The target is the sulfur reduction protein DsrE from Pseudomonadota.

Target sequence: MLPMTTVTVVIQNSPYKENNKAWHALRFAGAALAEDMAVRVHLLDDGVEVGRHSHKVPEGAVNLEELLSELIECGLEVRACGMALNDCSIDESAMLPGIERGSMKALANWVKNSEHVMVF

Starting nanobody, numbered sequentially along the chain: EVQLVESGGGVVQPGGSLRLSCAASGFSVSRYILYWYRQAAGIERELIASILPPGITKYVDSVKGRFTISRDNSENTMYLQMNSLRAEDTGLYYCAARDIFGDNPDDVYWGQGTLVTVSS

Folding the sequences together gives this model.
Amino acid sequence: MLPMTTVTVVIQNSPYKENNKAWHALRFAGAALAEDMAVRVHLLDDGVEVGRHSHKVPEGAVNLEELLSELIECGLEVRACGMALNDCSIDESAMLPGIERGSMKALANWVKNSEHVMVF
Amino acid sequence: EVQLVESGGGVVQPGGSLRLSCAASGFSVSRYILYWYRQAAGIERELIASILPPGITKYVDSVKGRFTISRDNSENTMYLQMNSLRAEDTGLYYCAARDIFGDNPDDVYWGQGTLVTVSS
Repeated sequence: MLPMTTVTVVIQNSPYKENNKAWHALRFAGAALAEDMAVRVHLLDDGVEVGRHSHKVPEGAVNLEELLSELIECGLEVRACGMALNDCSIDESAMLPGIERGSMKALANWVKNSEHVMVF
Repeated sequence: EVQLVESGGGVVQPGGSLRLSCAASGFSVSRYILYWYRQAAGIERELIASILPPGITKYVDSVKGRFTISRDNSENTMYLQMNSLRAEDTGLYYCAARDIFGDNPDDVYWGQGTLVTVSS
């Protein structure tokens, strides 16, 4: 019996912007869960906006707030960098349920204990 | 080929009960988000209940406490138990499924519907 493969996914980009990088990150996270991987998402920089409540979803776009919330309920682990939250003036109470506070130390630990790392 | 087939609709008196079934093929009911929708004449189709892959269930307020969504993974079938039925519950009931882990996690697959009539 082989141990479960773990992937750490870093999201640095805002939702609904810049070549849909946040969208593709969440699509990958879902696909990785379906491959029976342990999937850990760490939100950095503008990427912390992916995890907040009350997205203003552009017409025709996939609702990333809804998708992320559903993925968390399906086992996705998510952390948001505390410094990035401060820099974006986002209070922790404005984040989706299930998102924990993160840090560079927490990210380094997740990377150390992962077989793969993907950055979006 | 994803297919969903509803059954169990019929005529029932107010206060009565009915159990709807949604037989699935082409996918495992344990891996998709599954939904029940209903549509009364002249009204838009509305979501009434859902069940997520881990088994988390959600309901709209109008059916909470009266309707129960469930699934049987061994039969690859989803159910809707409807109790304390009211005339306002009359409509065409659809099951639907979404591959949250797929390439297009926003795509919804639909059944053809089963008619429920609540009348004296």

All structures and binding effects are computed rather than measured, and may be mistaken.

## Round 1: position 33

Where the binder has arginine in place of Ile33, in CDR1, its predicted affinity slips. Isoleucine rests against the target's Glu70. Arginine could in principle pair with that acid, but the variant has no reliable modelled position, so the cause of the loss is unclear. The starting design remains the baseline.

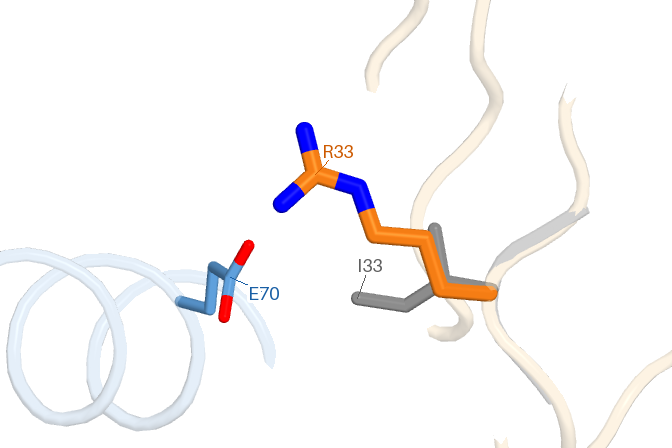
Arginine (orange) in place of Ile33 (gray), overlaid on the baseline pose beside the target's Glu70 (blue). In every panel, a dashed line is a polar contact in that particular model; only those that persist from model to model count as bonds in the text.

## Round 2: positions 31, 56 and 98

Assuming the binder acquires asparagine in place of Arg31, arginine in place of Ile56 and tyrosine in place of Arg98, one in each CDR, the complex is predicted to be far less stable. The original arginines form salt bridges with the target's Asp36 and Glu70, and Ile56 lies against its Glu73. The variant cannot be placed reliably. Losing both bridges is a plausible cause, although no mutation is isolated.

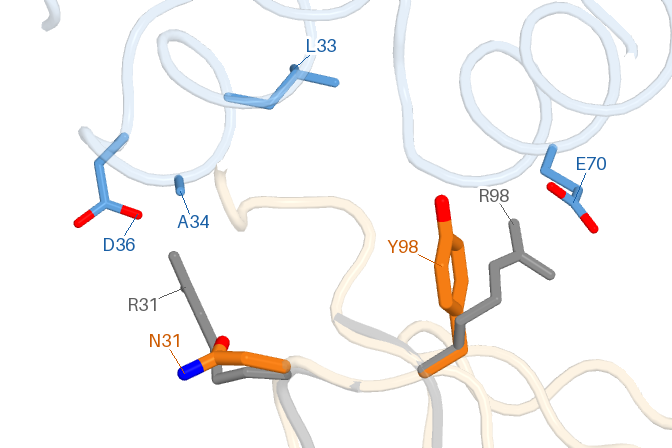
Asparagine in place of Arg31 and tyrosine in place of Arg98, overlaid on the baseline pose with target Ala34, Asp36 and Glu70.

## Round 3: positions 33 and 56

Adding arginine in place of Ile33 and serine in place of Ile56 should make binding tighter. Arg33 now forms a salt bridge with target Glu70, while Ser56 only grazes target Glu73. The binder's Arg98 and Asp103 gain bridges to target Glu66 and Arg27, respectively, although its Ile100 loses contact with target Leu67 and Leu71.

Only Ser56 separates this variant from that of round 1, suggesting that a smaller or more polar residue here lets Arg33 settle. Both mutations enter the baseline.

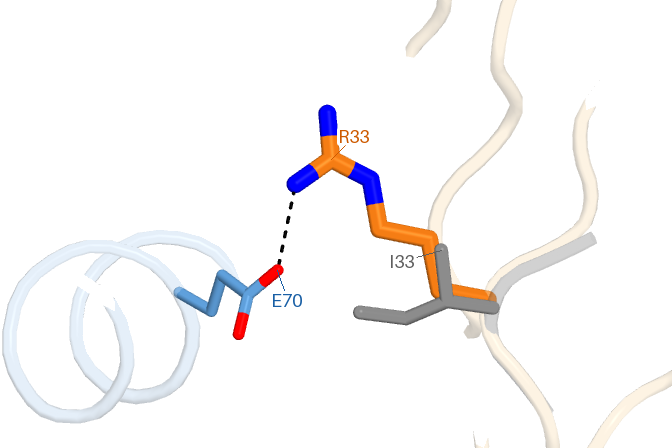
Arginine in place of Ile33, with target Glu70.

## Round 4: position 52

With isoleucine in place of Leu52, in CDR2, the variant's predicted grip on the target is far looser than before. Leucine sits against target Glu73, whereas its isomer yields no dependable arrangement. As the two match in size, shape probably matters: isoleucine branches closer to the backbone.

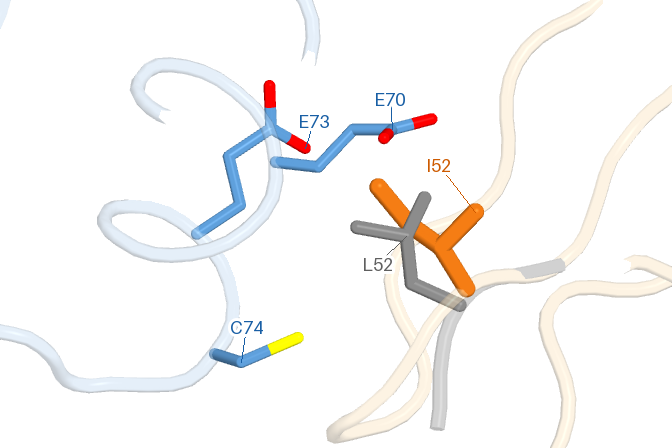
Isoleucine in place of Leu52, overlaid on the baseline pose with target Glu70, Glu73 and Cys74.

## Round 5: positions 31, 100 and 103

Where the binder has threonine in place of Arg31, phenylalanine in place of Ile100 and asparagine in place of Asp103, its computed affinity drops. The neutral replacements remove salt bridges from CDR1 to target Asp36 and from CDR3 to target Arg27. The binder sits differently, with residue 100 leaving the target's Glu70 for its Trp23, Val62 and Leu67. This new hydrophobic contact apparently fails to offset the losses.

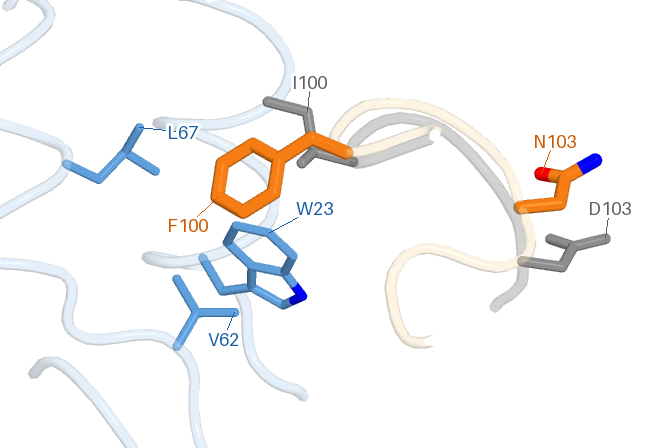
Phenylalanine in place of Ile100 and asparagine in place of Asp103, with the old binder overlaid on the new pose near target Trp23, Val62 and Leu67.

## Round 6: position 107

Adding leucine in place of Asp107, in CDR3, should make binding tighter. Neither side chain keeps a consistent contact with the target, so contacts do not explain the gain. Removing a negative charge may suit this acidic site, or may alter the loop's shape. Leu107 joins Arg33 and Ser56 in the baseline.

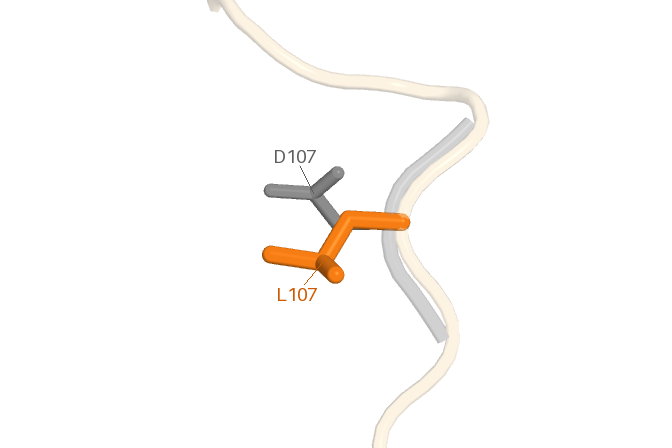
Leucine in place of Asp107, with no target residue near enough to draw.

## Round 7: positions 100 and 101

With tyrosine in place of Ile100 and threonine in place of Phe101, the variant's modelled grip is much looser. In CDR3, Ile100 leans on target Glu70, and Phe101 covers a largely nonpolar patch of target Gly30, Leu33, Ala34, Leu71 and Cys74. The variant's placement is uncertain. Small, polar threonine probably cannot cover that patch, though the tyrosine may also contribute.

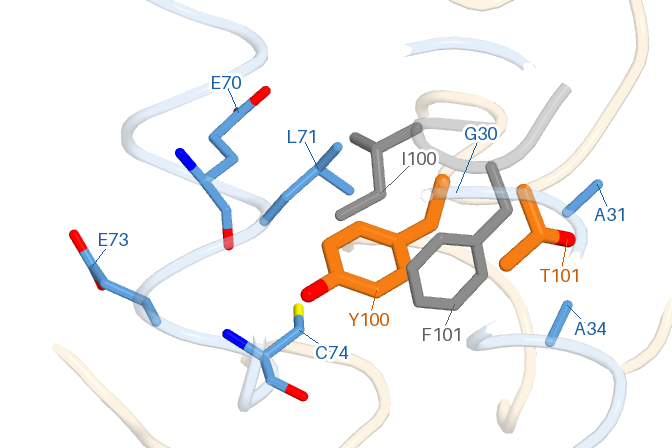
Tyrosine in place of Ile100 and threonine in place of Phe101, overlaid on the baseline pose with target Gly30, Ala34, Glu70, Leu71 and Cys74.

## Round 8: position 52

Where the binder has phenylalanine in place of Leu52, its predicted affinity falls sharply. Leucine's contact with target Glu73 gives way to a poorly defined complex. The rigid ring may be hard to accommodate among the baseline's neighbouring side chains, and hydrophobicity alone again seems insufficient.

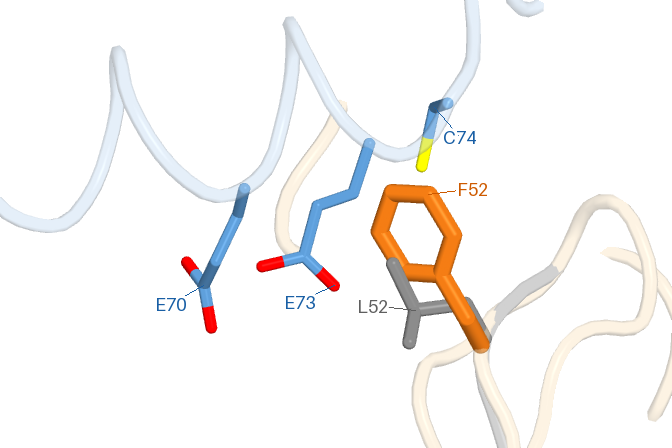
Phenylalanine in place of Leu52, overlaid on the baseline pose with target Glu70, Glu73 and Cys74.

## Round 9: position 54

Assuming the binder acquires glutamate in place of Pro54, the complex is expected to be far less stable. Proline meets target Cys74 and restricts the CDR2 backbone. No trustworthy arrangement emerges for glutamate, which may loosen the loop or be repelled by target Glu73.

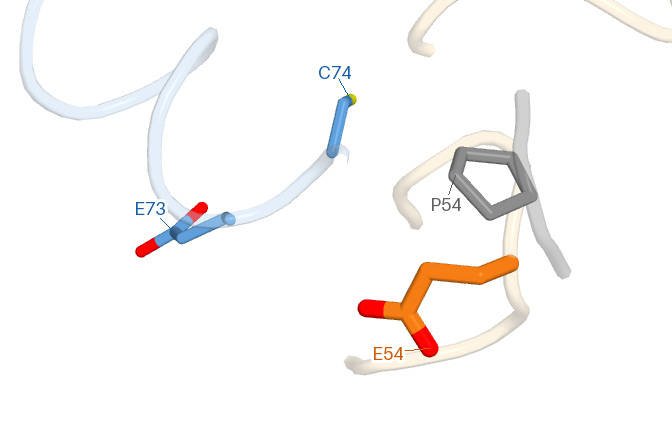
Glutamate in place of Pro54, with target Glu73 and Cys74.

## Round 10: positions 33, 56 and 108

Adding isoleucine in place of Arg33, threonine in place of Ser56 and isoleucine in place of Val108 should make binding much weaker. Residue 33 trades its salt bridge with target Glu70 for simple packing, although the binder's Ile100 regains target Leu67 and Leu71. Residue 56 still only brushes target Glu73, and residue 108, in CDR3, makes no lasting contact in either form. The lost bridge is the likeliest cause, but is not tested alone.

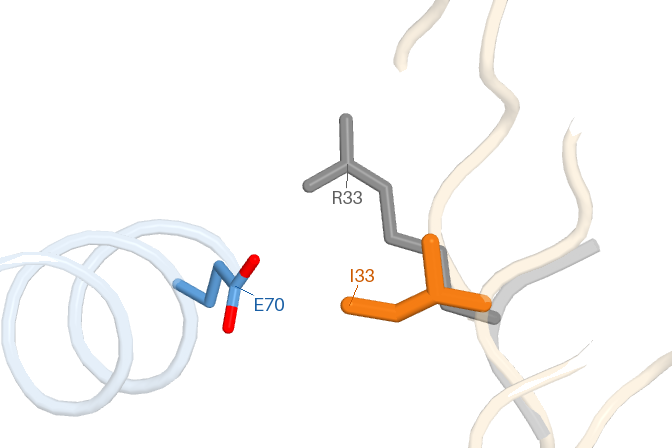
Isoleucine in place of Arg33, with target Glu70.

## Round 11: positions 54 and 98

With valine in place of Pro54 and lysine in place of Arg98, the variant's predicted grip is far looser. The original residues contact target Cys74 and Glu70, respectively, and the new contacts cannot be assigned. Valine lacks proline's backbone constraint, while lysine keeps the charge but lacks arginine's broad hydrogen-bonding group. Either difference could matter.

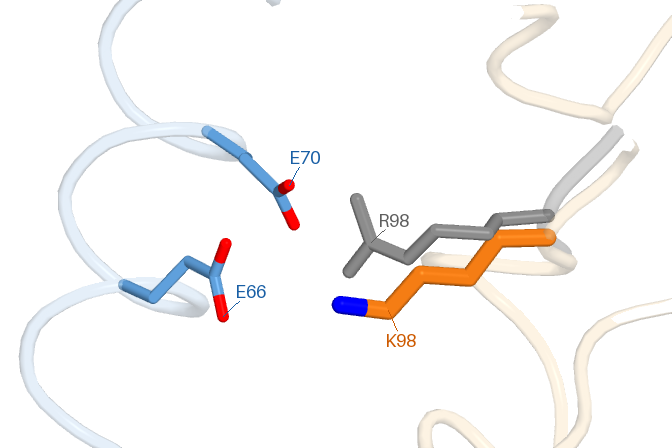
Lysine in place of Arg98, with target Glu66 and Glu70.

## Round 12: positions 28, 33 and 52

Where the binder has threonine in place of Ser28, isoleucine in place of Arg33 and phenylalanine in place of Leu52, its computed affinity slips. Residue 28, in CDR1, stays out of regular contact. Ile33 touches target Glu70 and Cys74 but cannot form a salt bridge, and Phe52 lies across target Glu70 and Glu73. The loss is milder than in round 8, perhaps because a shorter residue 33 leaves room for the ring.

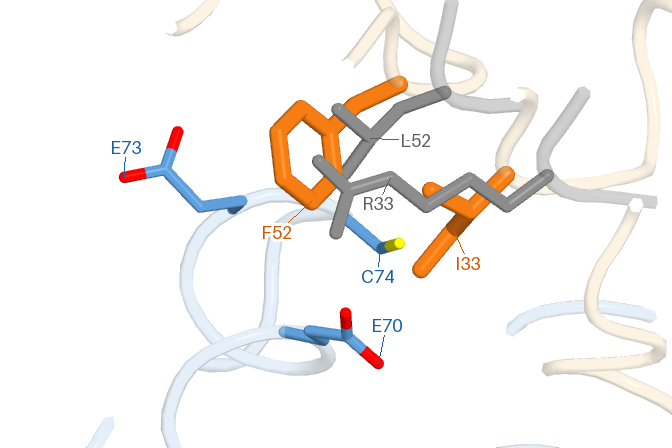
Isoleucine in place of Arg33 and phenylalanine in place of Leu52, with target Glu70, Glu73 and Cys74.

## Round 13: positions 54 and 100

Assuming the binder acquires isoleucine in place of Pro54 and leucine in place of Ile100, the modelled complex will be far less stable. The baseline residues meet target Cys74 and Glu70, respectively, but the variant's position is unresolved. Every replacement of Pro54 so far accompanies a large loss, which points to the proline without clearing Leu100.

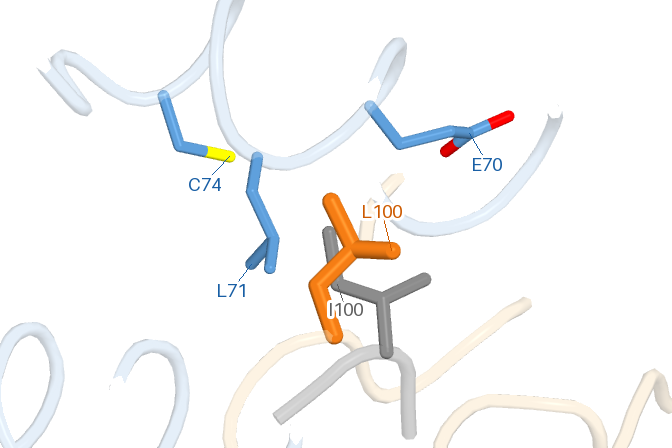
Leucine in place of Ile100, with target Glu70, Leu71 and Cys74.

## Round 14: positions 31 and 33

Adding tyrosine in place of both Arg31 and Arg33 should make binding much weaker. In this baseline, Arg31 only skims target Ala34, while Arg33 pairs with target Glu70. The variant has no well-defined placement. Exchanging two positive charges in CDR1 for bulky neutral rings probably suits the acidic surface poorly.

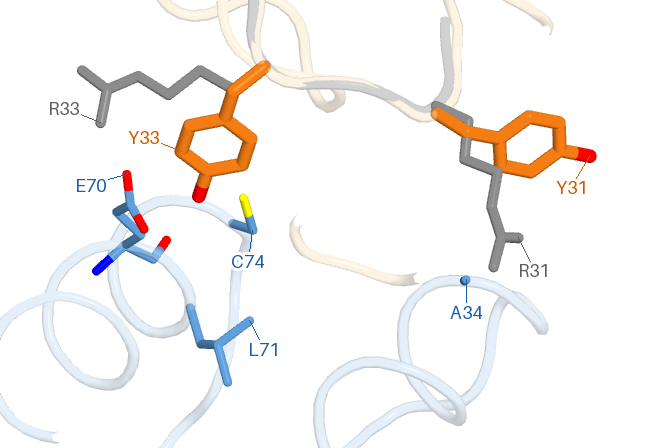
Tyrosines in place of Arg31 and Arg33, overlaid on the baseline pose with target Ala34, Glu70, Leu71 and Cys74.

## Round 15: positions 56, 98 and 106

With lysine in place of Ser56, asparagine in place of Arg98 and methionine in place of Asp106, the variant's expected grip is far looser. Lys56 gains a salt bridge to target Glu73, but the binder shifts and its Lys58 loses that same partner. Asn98 gives up the bridge to target Glu70, and Met106 loses a hydrogen bond to the backbone of target Asn63. The new contacts appear not to repay these losses.

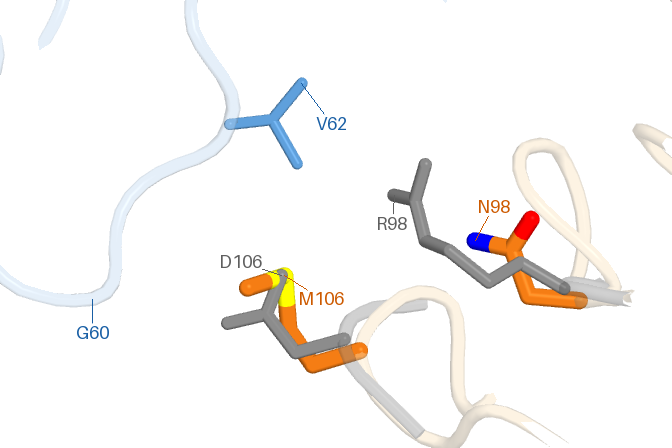
Asparagine in place of Arg98 and methionine in place of Asp106, with the old binder overlaid on the new pose near target Gly60 and Val62.

## Round 16: position 31

Where the binder has isoleucine in place of Arg31, its predicted affinity falls steeply. Arginine makes only glancing contact with target Ala34, while isoleucine makes no consistent contact and the binder sits differently. So light a contact does not explain the loss. Longer-range attraction between arginine and the target's acidic residues may be involved.

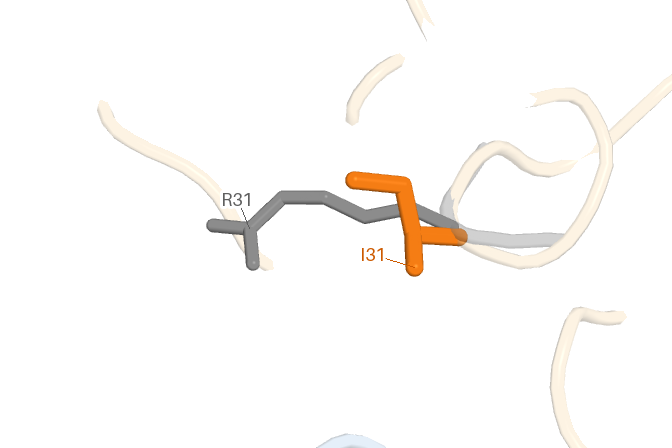
Isoleucine in place of Arg31, with the old binder overlaid on the new pose and no target residue near enough to draw.

## Round 17: positions 31, 52 and 53

Assuming the binder acquires lysine in place of Arg31, phenylalanine in place of Leu52 and tyrosine in place of Pro53, the complex is predicted to be far less stable. Leu52 and Pro53 lie against target Glu73 and Cys74, and the variant cannot be positioned with any certainty. Adjacent aromatic rings may crowd CDR2. Phe52 alone is already costly in round 8, so little can be concluded about the other mutations.

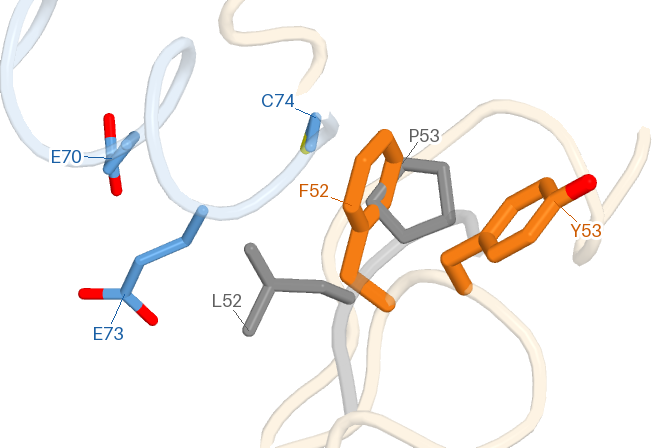
Phenylalanine in place of Leu52 and tyrosine in place of Pro53, overlaid on the baseline pose with target Glu70, Glu73 and Cys74.

## Round 18: positions 56, 106 and 108

Adding threonine in place of Ser56, glycine in place of Asp106 and leucine in place of Val108 should make binding tighter. Thr56, like serine, only brushes target Glu73, and residue 108 still has no lasting contact. Gly106 gives up the hydrogen bond to target Asn63 and most contact with target Val62, but removes a negative charge near target Glu66. The binder's Arg33 now also bridges to that glutamate, and its Asp103 and Pro105 gain contacts with target Arg27.

Relief of charge repulsion is a plausible explanation, although no mutation is isolated. All three enter the baseline.

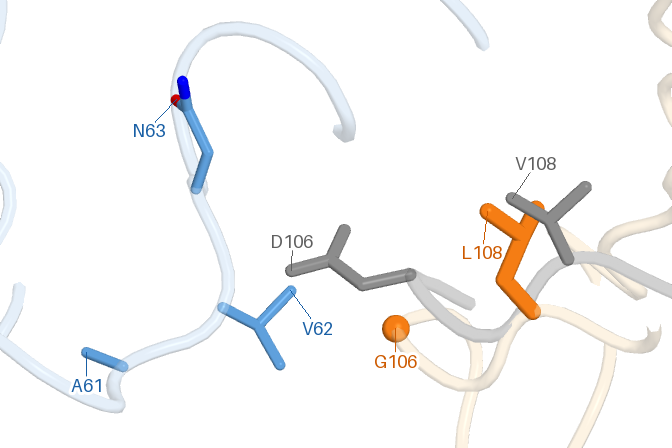
Glycine in place of Asp106 and leucine in place of Val108, with target Ala61, Val62 and Asn63.

## Final design

The round 18 variant is the best overall, with far better predicted binding than the start. It carries Arg33, Thr56, Gly106, Leu107 and Leu108.

Final sequence: EVQLVESGGGVVQPGGSLRLSCAASGFSVSRYRLYWYRQAAGIERELIASILPPGTTKYVDSVKGRFTISRDNSENTMYLQMNSLRAEDTGLYYCAARDIFGDNPGLLYWGQGTLVTVSS

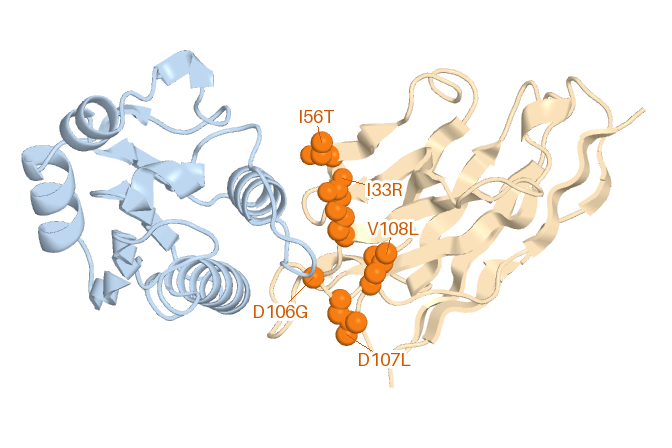
The final complex, with the target pale blue, the binder pale orange and side chains that differ from the start as orange spheres.

## What the target wants from a binder

The predictions favor positive side chains facing the target's acidic helix: binder Arg33 against Glu66 and Glu70, binder Arg98 against Glu70, and binder Lys58 against Glu73. Arg33 appears to help only alongside a small polar residue 56, such as serine or threonine. Arginine is also favored at binder position 31, despite little direct contact.

The preferred designs keep the aromatic Phe101 over the target's nonpolar patch around Ala34 and Leu71, and Pro105 against the target's Trp23, Arg27 and Leu67. The binder's Leu52, Pro53, Pro54 and Ile100 provide compact nonpolar contact along the target's Glu70, Glu73 and Cys74, and its Asp103 supplies an acid for target Arg27. Several of these roles rest on modelled contacts or combined mutations alone.

The predictions argue against removing the binder's interface arginines, replacing Pro54, shrinking Phe101, or putting isoleucine or phenylalanine in place of Leu52. They also favor a neutral residue over aspartate at binder position 107 and, less certainly, at 106.